# Recognition of an Aha1-like protein by an antibody Fv

The target is the Activator of Hsp90 ATPase homologue 1/2-like C-terminal domain-containing protein from Stappiaceae.

Target sequence: MSAVQIDLAKECQAPAEHLWDILVSPRLWWGEGVVLDPVSGGRFFEPWKDAAGEHHTHGRVLEIQAPNFLLLKWWDEGWSFETEVSFQISALKAGSHIRLVHSGWQAAPEAEQRDLIAAHRQGWSYHLENLVTFAGKN

Starting antibody Fv: VH: QVQLVQSGAEVKKPGASVKVSCKASGYTFTDHGMHWVRQAPGQGLEWMGRIRPKNGETKYAPRLQDRVTMTRDTSTSTVYMELSSLRSEDTAVYYCARDKWTTLDYWGQGTTVTVSS VL: DVVMTQSPLSLPVTLGQPASISCKSSQSLLSSKKVIQLNWFQQRPGQSPRRLIYWADNRDSGVPDRFSGSGSGTDFTLKISRVEAEDVGVYYCMQQIQLPVTFGQGTRLEIK

Computed backbone of the complex, before any changes:
Amino acid sequence: MSAVQIDLAKECQAPAEHLWDILVSPRLWWGEGVVLDPVSGGRFFEPWKDAAGEHHTHGRVLEIQAPNFLLLKWWDEGWSFETEVSFQISALKAGSHIRLVHSGWQAAPEAEQRDLIAAHRQGWSYHLENLVTFAGKN
Amino acid sequence: QVQLVQSGAEVKKPGASVKVSCKASGYTFTDHGMHWVRQAPGQGLEWMGRIRPKNGETKYAPRLQDRVTMTRDTSTSTVYMELSSLRSEDTAVYYCARDKWTTLDYWGQGTTVTVSS
Amino acid sequence: DVVMTQSPLSLPVTLGQPASISCKSSQSLLSSKKVIQLNWFQQRPGQSPRRLIYWADNRDSGVPDRFSGSGSGTDFTLKISRVEAEDVGVYYCMQQIQLPVTFGQGTRLEIK
């Protein structure tokens, strides 16, 4: 019952260094308004909207080791808590592998945790698939 | 445990108004929107509107916007739906349902409103 | 308005056999945060609707694992792997990508 983290993995046909270059350029695979400054302390920003209006997600690069590892602090505007997202890339004999872990959900109100995790797992599943597909074709 | 308890059945004549209540418990009332959905006998579900209890903001289905009013009382954790100028086609079961981030996770037991002459 | 179309509208099924219900939307239900705004509800005879599946494929608490949801974009499916007598009722899909909220027409599941 307590999947307290999101843990997703995919293979990519592109080499690890190419997958990394695409990963840190979110305008290419995520969306035009998404910003990532890929340096320690760098900013992450995602504008998004739903039936309630416009919203913003923020993040900060806590650790970056090109081309293998990116760790972000992650929070939506209005949250009283923060979470962490990590990306781990490794080389394969043909292509590369990426693992995404989104953790720290225990800091969220307990009644919200299941649904926050469900929404973010669905969003990350979409984005991670788009990332590896884009990198493999371009 | 989340509960939504609605007021009892009503019988009305055409042209009258009806006001149905939905009392919420088991959660922070102002944290979630409340929707009203009705179901005519043997028919499907029709969305009527939504109220945000925190500030009273409402959105109504365009077909009903001239006749429906939704209000809330935060001191009693209760939302109200009032439908005026009743017609026979307003005979239905009226449900309240709690919004949680674009899904309706809990529903009231329903309130039958019968409009007959 | 987003039009939600269910098929079949009537679904007689033999106990223990699978059942499948289709729901199609007139536009994509994928939000900008990439959450699919498609929900499934069960209404047993004489009861209020009950959420079964939210955001296309998340099973609600207390829903048996014989129920599953799938789909993306505009085409969605609710499956019951082995129909039981308690599954009799009407099933509705619902979108909440935009207002007004709209439902499919409902699919009445009956035991043959």

Numbering runs sequentially along each chain. The site has a helical face, from target A111 to H127, and a strand-and-loop region around E46 to A52. Heavy-chain K100 and W101 and light-chain Y54 and W55 converge on target D115, while the first light-chain loop reaches both regions.

All structures and outcomes are model predictions, and experiments might show otherwise. Each round mutates the best design so far, called the template.

## 1. Heavy-chain 101 and light-chain 34

W to N at heavy-chain position 101, with K to F at light-chain position 34, makes predicted binding weaker. In the template, W101 lies against target E112, D115 and L116, and K34 against target Y126 and H127. The variant has no reliable placement. Lost aromatic surface at 101 may matter, but neither mutation is isolated. The template stands.

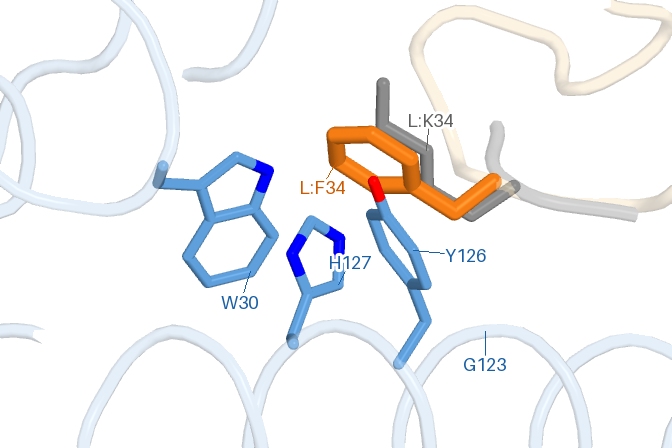
K to F at light-chain position 34, with the old side chain gray, the new one orange, and target W30, G123, Y126 and H127 blue. Here and below, any dashes link polar atoms that lie close in one sampled model; a bond that most other predictions lack is treated as absent in the text.

## 2. Light-chain 30 and 58

Adding L to D at light-chain position 30 and N to R at light-chain position 58 is expected to make binding much weaker. L30 rests on target Y126, whereas N58 only grazes target A118 and Q122. The new arrangement is uncertain, and either a charge beside the tyrosine ring or a bulky cation beside the helix could be responsible. Both are dropped.

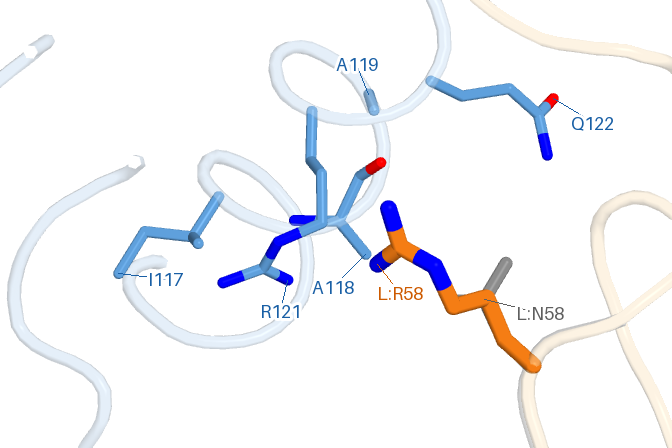
N to R at light-chain position 58, laid onto the template's pose, with target I117, A118, A119, R121 and Q122.

## 3. Heavy-chain 99

The prediction for D to E at heavy-chain position 99 is a gain in affinity. Neither acid keeps steady contact with the target, and heavy-chain W101 loses its packing against target E112, so the contacts do not explain the gain. E99 enters the template.

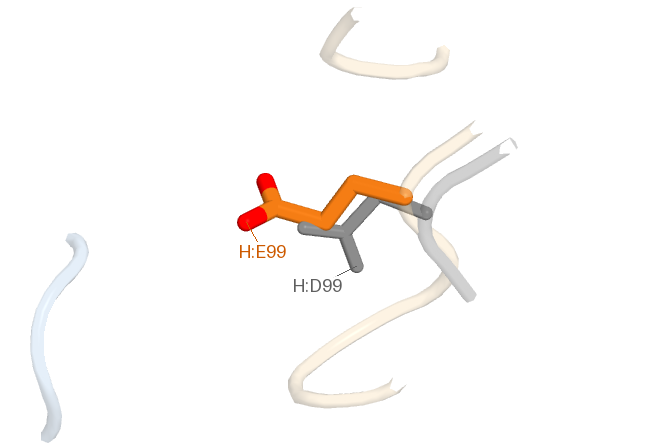
D to E at heavy-chain position 99, with no target residue close enough to draw.

## 4. Light-chain 32 and 97

S to Q at light-chain position 32, with I to V at light-chain position 97, makes predicted binding stronger. Glutamine keeps serine's hydrogen bond to the target K49 backbone and, being longer, also packs against that residue. V97 brushes target A51, where isoleucine had no lasting contact. Elsewhere, heavy-chain R52 gains a hydrogen bond to the target A52 backbone, and heavy-chain T102 settles against target D50. A closer fit around this loop may explain the gain, which belongs to the pair. Both are kept.

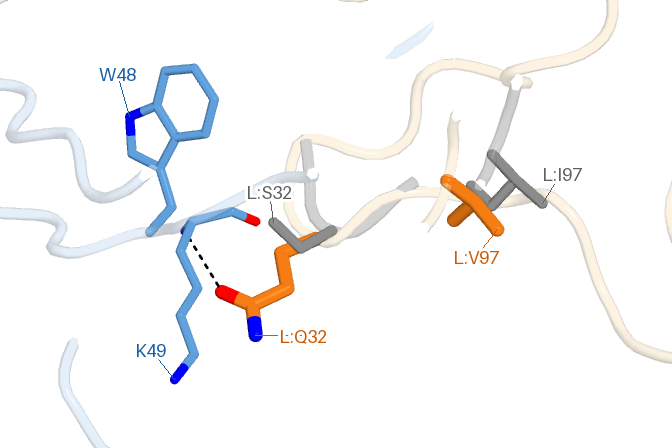
S to Q at light-chain position 32 and I to V at 97, with target W48 and K49.

## 5. Light-chain 55

Introducing W to R at light-chain position 55 is expected to weaken binding greatly. Tryptophan covers target D115, A118 and A119, and its backbone hydrogen-bonds to target Q122. The arginine variant cannot be placed reliably. The small alanines probably offer a shallow surface that suits a broad ring better than a flexible charge. W55 stays.

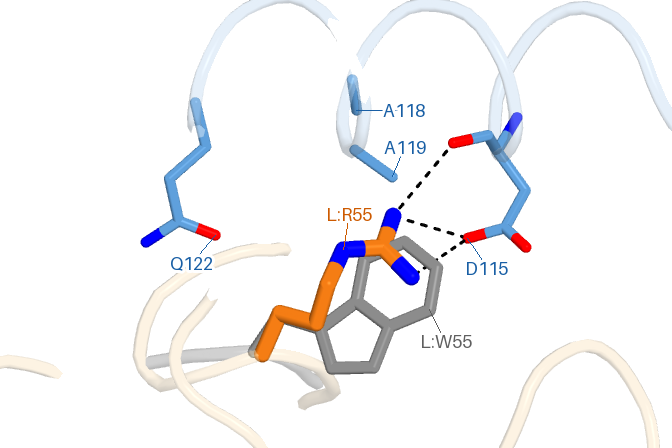
W to R at light-chain position 55, with target D115, A118, A119 and Q122.

## 6. Heavy-chain 99 and light-chain 99

For E to V at heavy-chain position 99 with L to V at light-chain position 99, the forecast is a large loss in affinity. The glutamate now skims target A52, and the leucine sits against target A51. The variant's geometry is unresolved. Valine might fall short of A51 or reshape the heavy-chain loop. Neither mutation is kept.

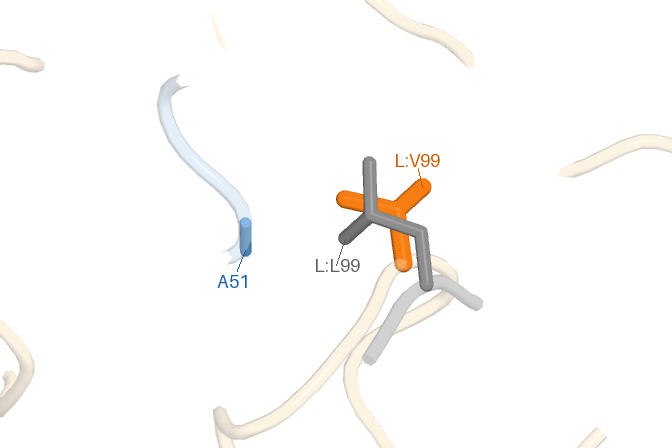
L to V at light-chain position 99, with target A51.

## 7. Heavy-chain 101

W to D at heavy-chain position 101 makes predicted binding much weaker. A ring packed against target E112, D115 and L116 gives way to a carboxylate close to those same acids, and heavy-chain T102 loses contact with target D50. Charge repulsion probably compounds the lost packing. The template is unchanged.

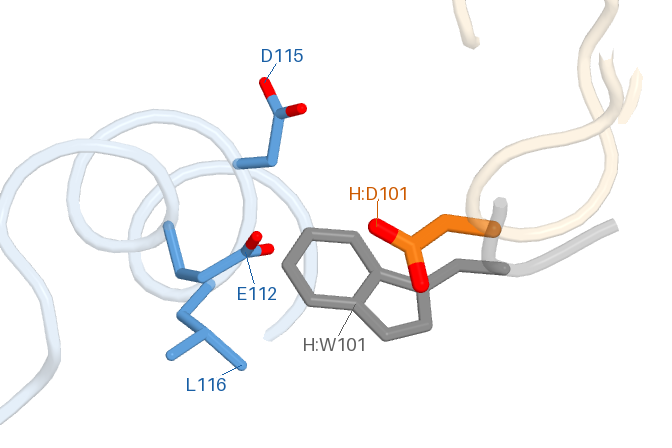
W to D at heavy-chain position 101, with target E112, D115 and L116.

## 8. Heavy-chain 101 and light-chain 55

Adding W to K at both heavy-chain position 101 and light-chain position 55 is expected to make binding far weaker. The tryptophans both lie against target D115, and without them no dependable pose emerges. Lysine could in principle pair with that acid, but complementary charge apparently cannot replace the rings together. Both mutations are discarded.

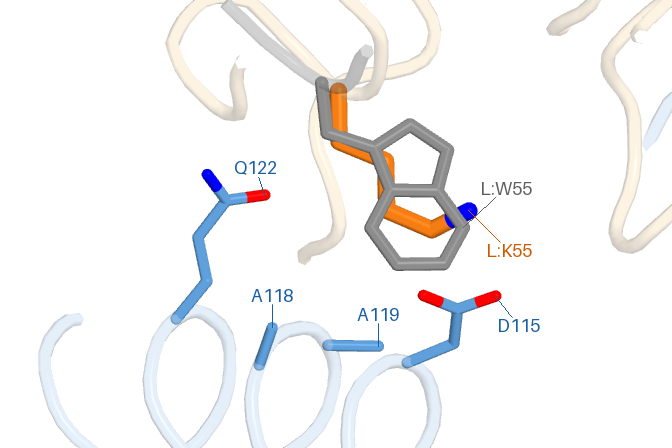
W to K at light-chain position 55, with target D115, A118, A119 and Q122.

## 9. Heavy-chain 99 and 102

The prediction for E to Y at heavy-chain position 99 with T to R at heavy-chain position 102 is a steep loss in affinity. E99 lightly meets target A52, and T102 fits against target D50. The variant has no trustworthy placement. The larger side chains may crowd the loop, despite arginine's potential attraction to D50. The template holds.

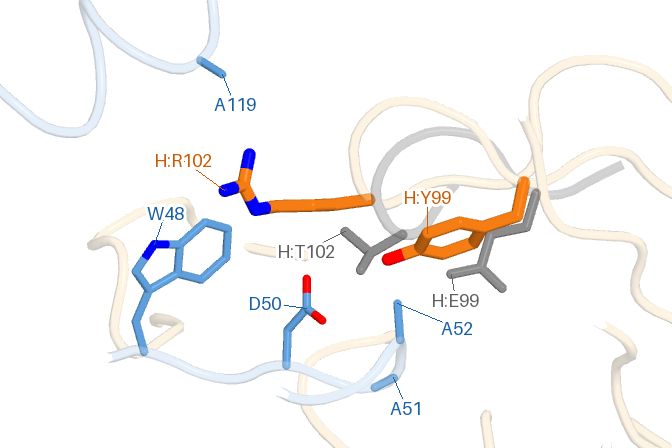
T to R at heavy-chain position 102 and E to Y at 99, with target W48, D50, A51, A52 and A119.

## 10. Heavy-chain 101

W to F at heavy-chain position 101 makes predicted binding stronger. Phenylalanine retains the packing against target D115 and L116, though here it misses E112. Read alongside the N, D and K variants, this suggests that a nonpolar aromatic face matters and that the smaller ring fits more easily. F101 is carried forward.

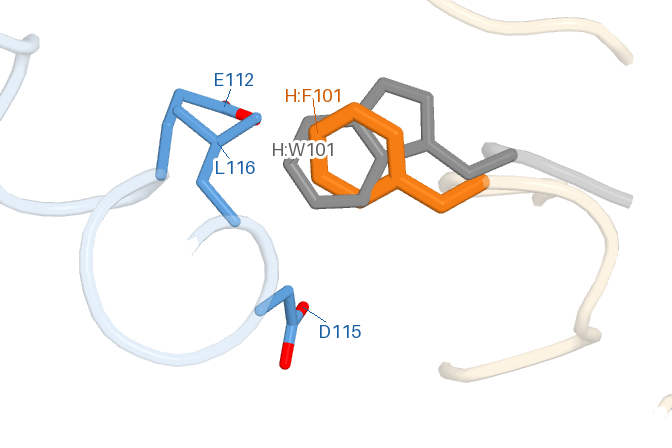
W to F at heavy-chain position 101, with target E112, D115 and L116.

## 11. Light-chain 32

Introducing Q to H at light-chain position 32 is expected to weaken binding sharply. Histidine leans on target W48 but lacks the hydrogen bond to the target K49 backbone that both serine and glutamine make. Its rigid ring may be unable to align a polar group there. Q32 remains.

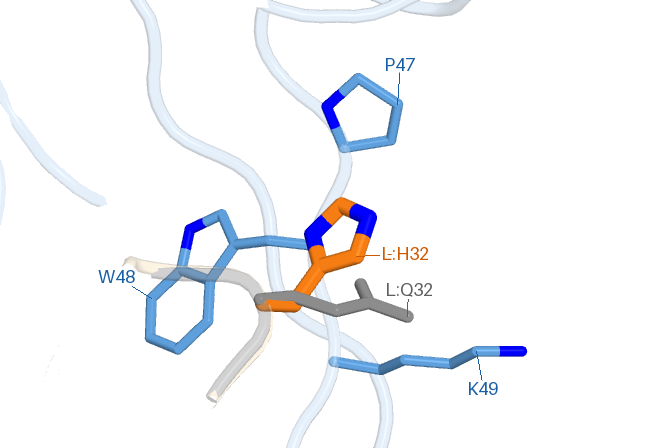
Q to H at light-chain position 32, with target P47, W48 and K49.

## 12. Heavy-chain 52

For R to K at heavy-chain position 52, the forecast is a gain in affinity. Both cations donate a hydrogen bond to the target A52 backbone, so the contacts leave the difference unexplained. K52 joins the template.

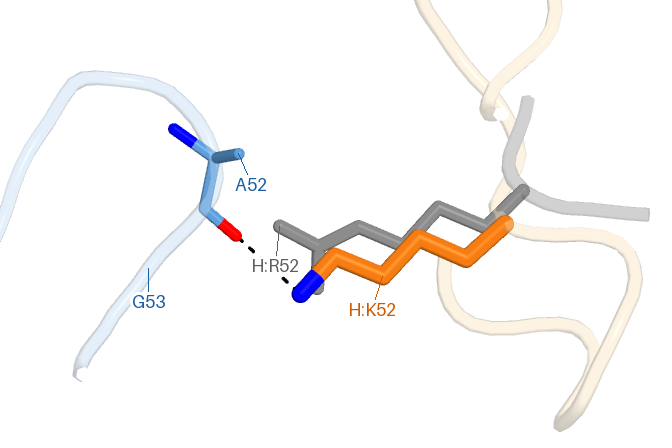
R to K at heavy-chain position 52, with target A52 and G53.

## 13. Light-chain 33

K to V at light-chain position 33 makes predicted binding much weaker. Lysine lies along target E46 and W48, forms a salt bridge with E46 and hydrogen-bonds to target T57. The variant's position is uncertain, but short, nonpolar valine can supply neither polar interaction, which probably accounts for the loss. K33 is retained.

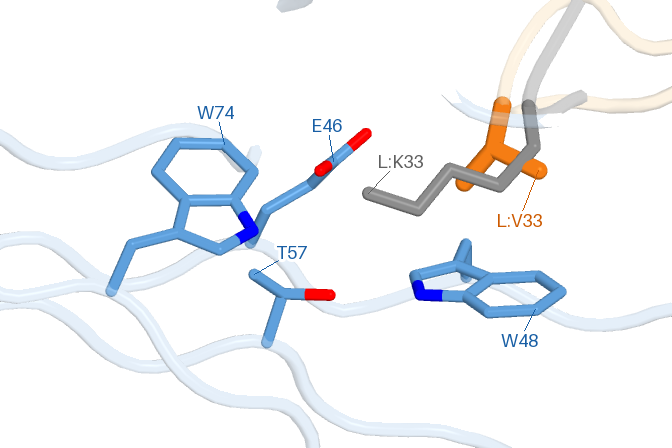
K to V at light-chain position 33, with target E46, W48, T57 and W74.

## 14. Heavy-chain 50 and 102

Adding R to L at heavy-chain position 50 and T to P at heavy-chain position 102 is expected to make binding far weaker. R50 has only glancing contact with target A51 and A52, while T102 rests on target D50. No convincing pose results. Proline may distort its loop, although losing the arginine could also contribute. Both are set aside.

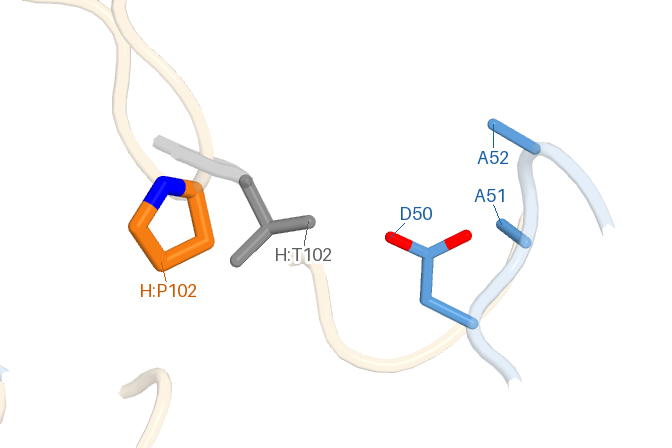
T to P at heavy-chain position 102, with target D50, A51 and A52.

## 15. Light-chain 57 and 58

The prediction for D to T at light-chain position 57 with N to E at light-chain position 58 is a gain in affinity. Position 57 still just reaches target Q122, but E58 packs against target A118, which asparagine only grazed. Light-chain V35 gains contact with Q122.

Target R114 also changes partners. It gains a hydrogen bond to the light-chain R59 backbone and escapes the like charge of light-chain R51, while losing a hydrogen bond to light-chain Y54 and a salt bridge with light-chain D60. The added packing and eased repulsion may outweigh those losses. The mutations are kept as a pair.

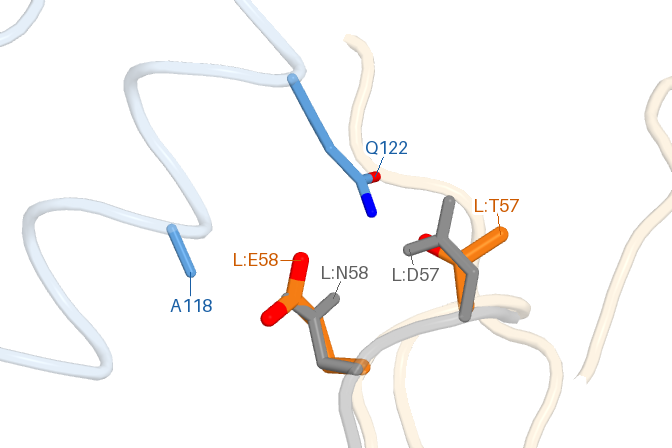
N to E at light-chain position 58 and D to T at 57, with target A118 and Q122.

## The resulting design and the site's preferences

The best design overall is: VH: QVQLVQSGAEVKKPGASVKVSCKASGYTFTDHGMHWVRQAPGQGLEWMGRIKPKNGETKYAPRLQDRVTMTRDTSTSTVYMELSSLRSEDTAVYYCAREKFTTLDYWGQGTTVTVSS VL: DVVMTQSPLSLPVTLGQPASISCKSSQSLLSQKKVIQLNWFQQRPGQSPRRLIYWATERDSGVPDRFSGSGSGTDFTLKISRVEAEDVGVYYCMQQVQLPVTFGQGTRLEIK

It carries heavy-chain K52, E99 and F101 and light-chain Q32, T57, E58 and V97. Its predicted binding is far better than the starting Fv's, and its interface is modelled with confidence.

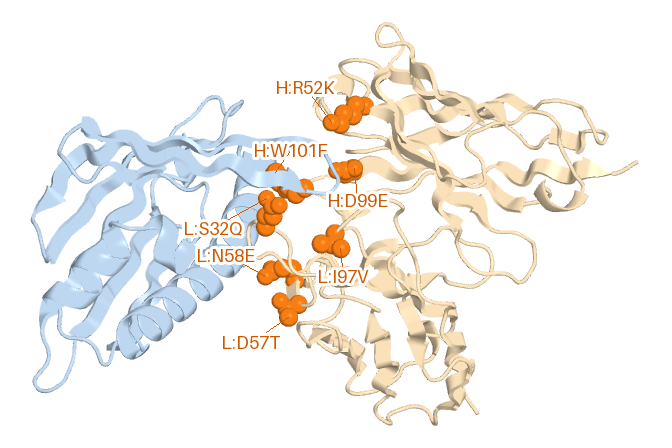
The final complex, with the target pale blue, the binder pale orange and side chains that differ from the start as orange spheres.

On the helical face, the predictions favor aromatic rings around target D115: phenylalanine at heavy-chain 101 and tryptophan at light-chain 55. Heavy-chain K100 and light-chain Y54, never varied, add salt bridges and hydrogen bonding. Light-chain L30 and K34 cover target Y126, though neither is tested alone.

In the strand-and-loop region, they favor a long cation at light-chain 33, a side chain at light-chain 32 that can hydrogen-bond to the target K49 backbone, and lysine at heavy-chain 52. Paired mutations give more tentative support to heavy-chain T102 and light-chain L99 here, and to light-chain T57 with E58 by the helix.

The predictions disfavor an acid facing target E112 and D115, charged replacements for the central rings, and loss of the polar contacts at light-chain 32 and 33. Bulky or conformationally restrictive replacements at heavy-chain 99 and 102 also fare poorly, at least in the combinations tried.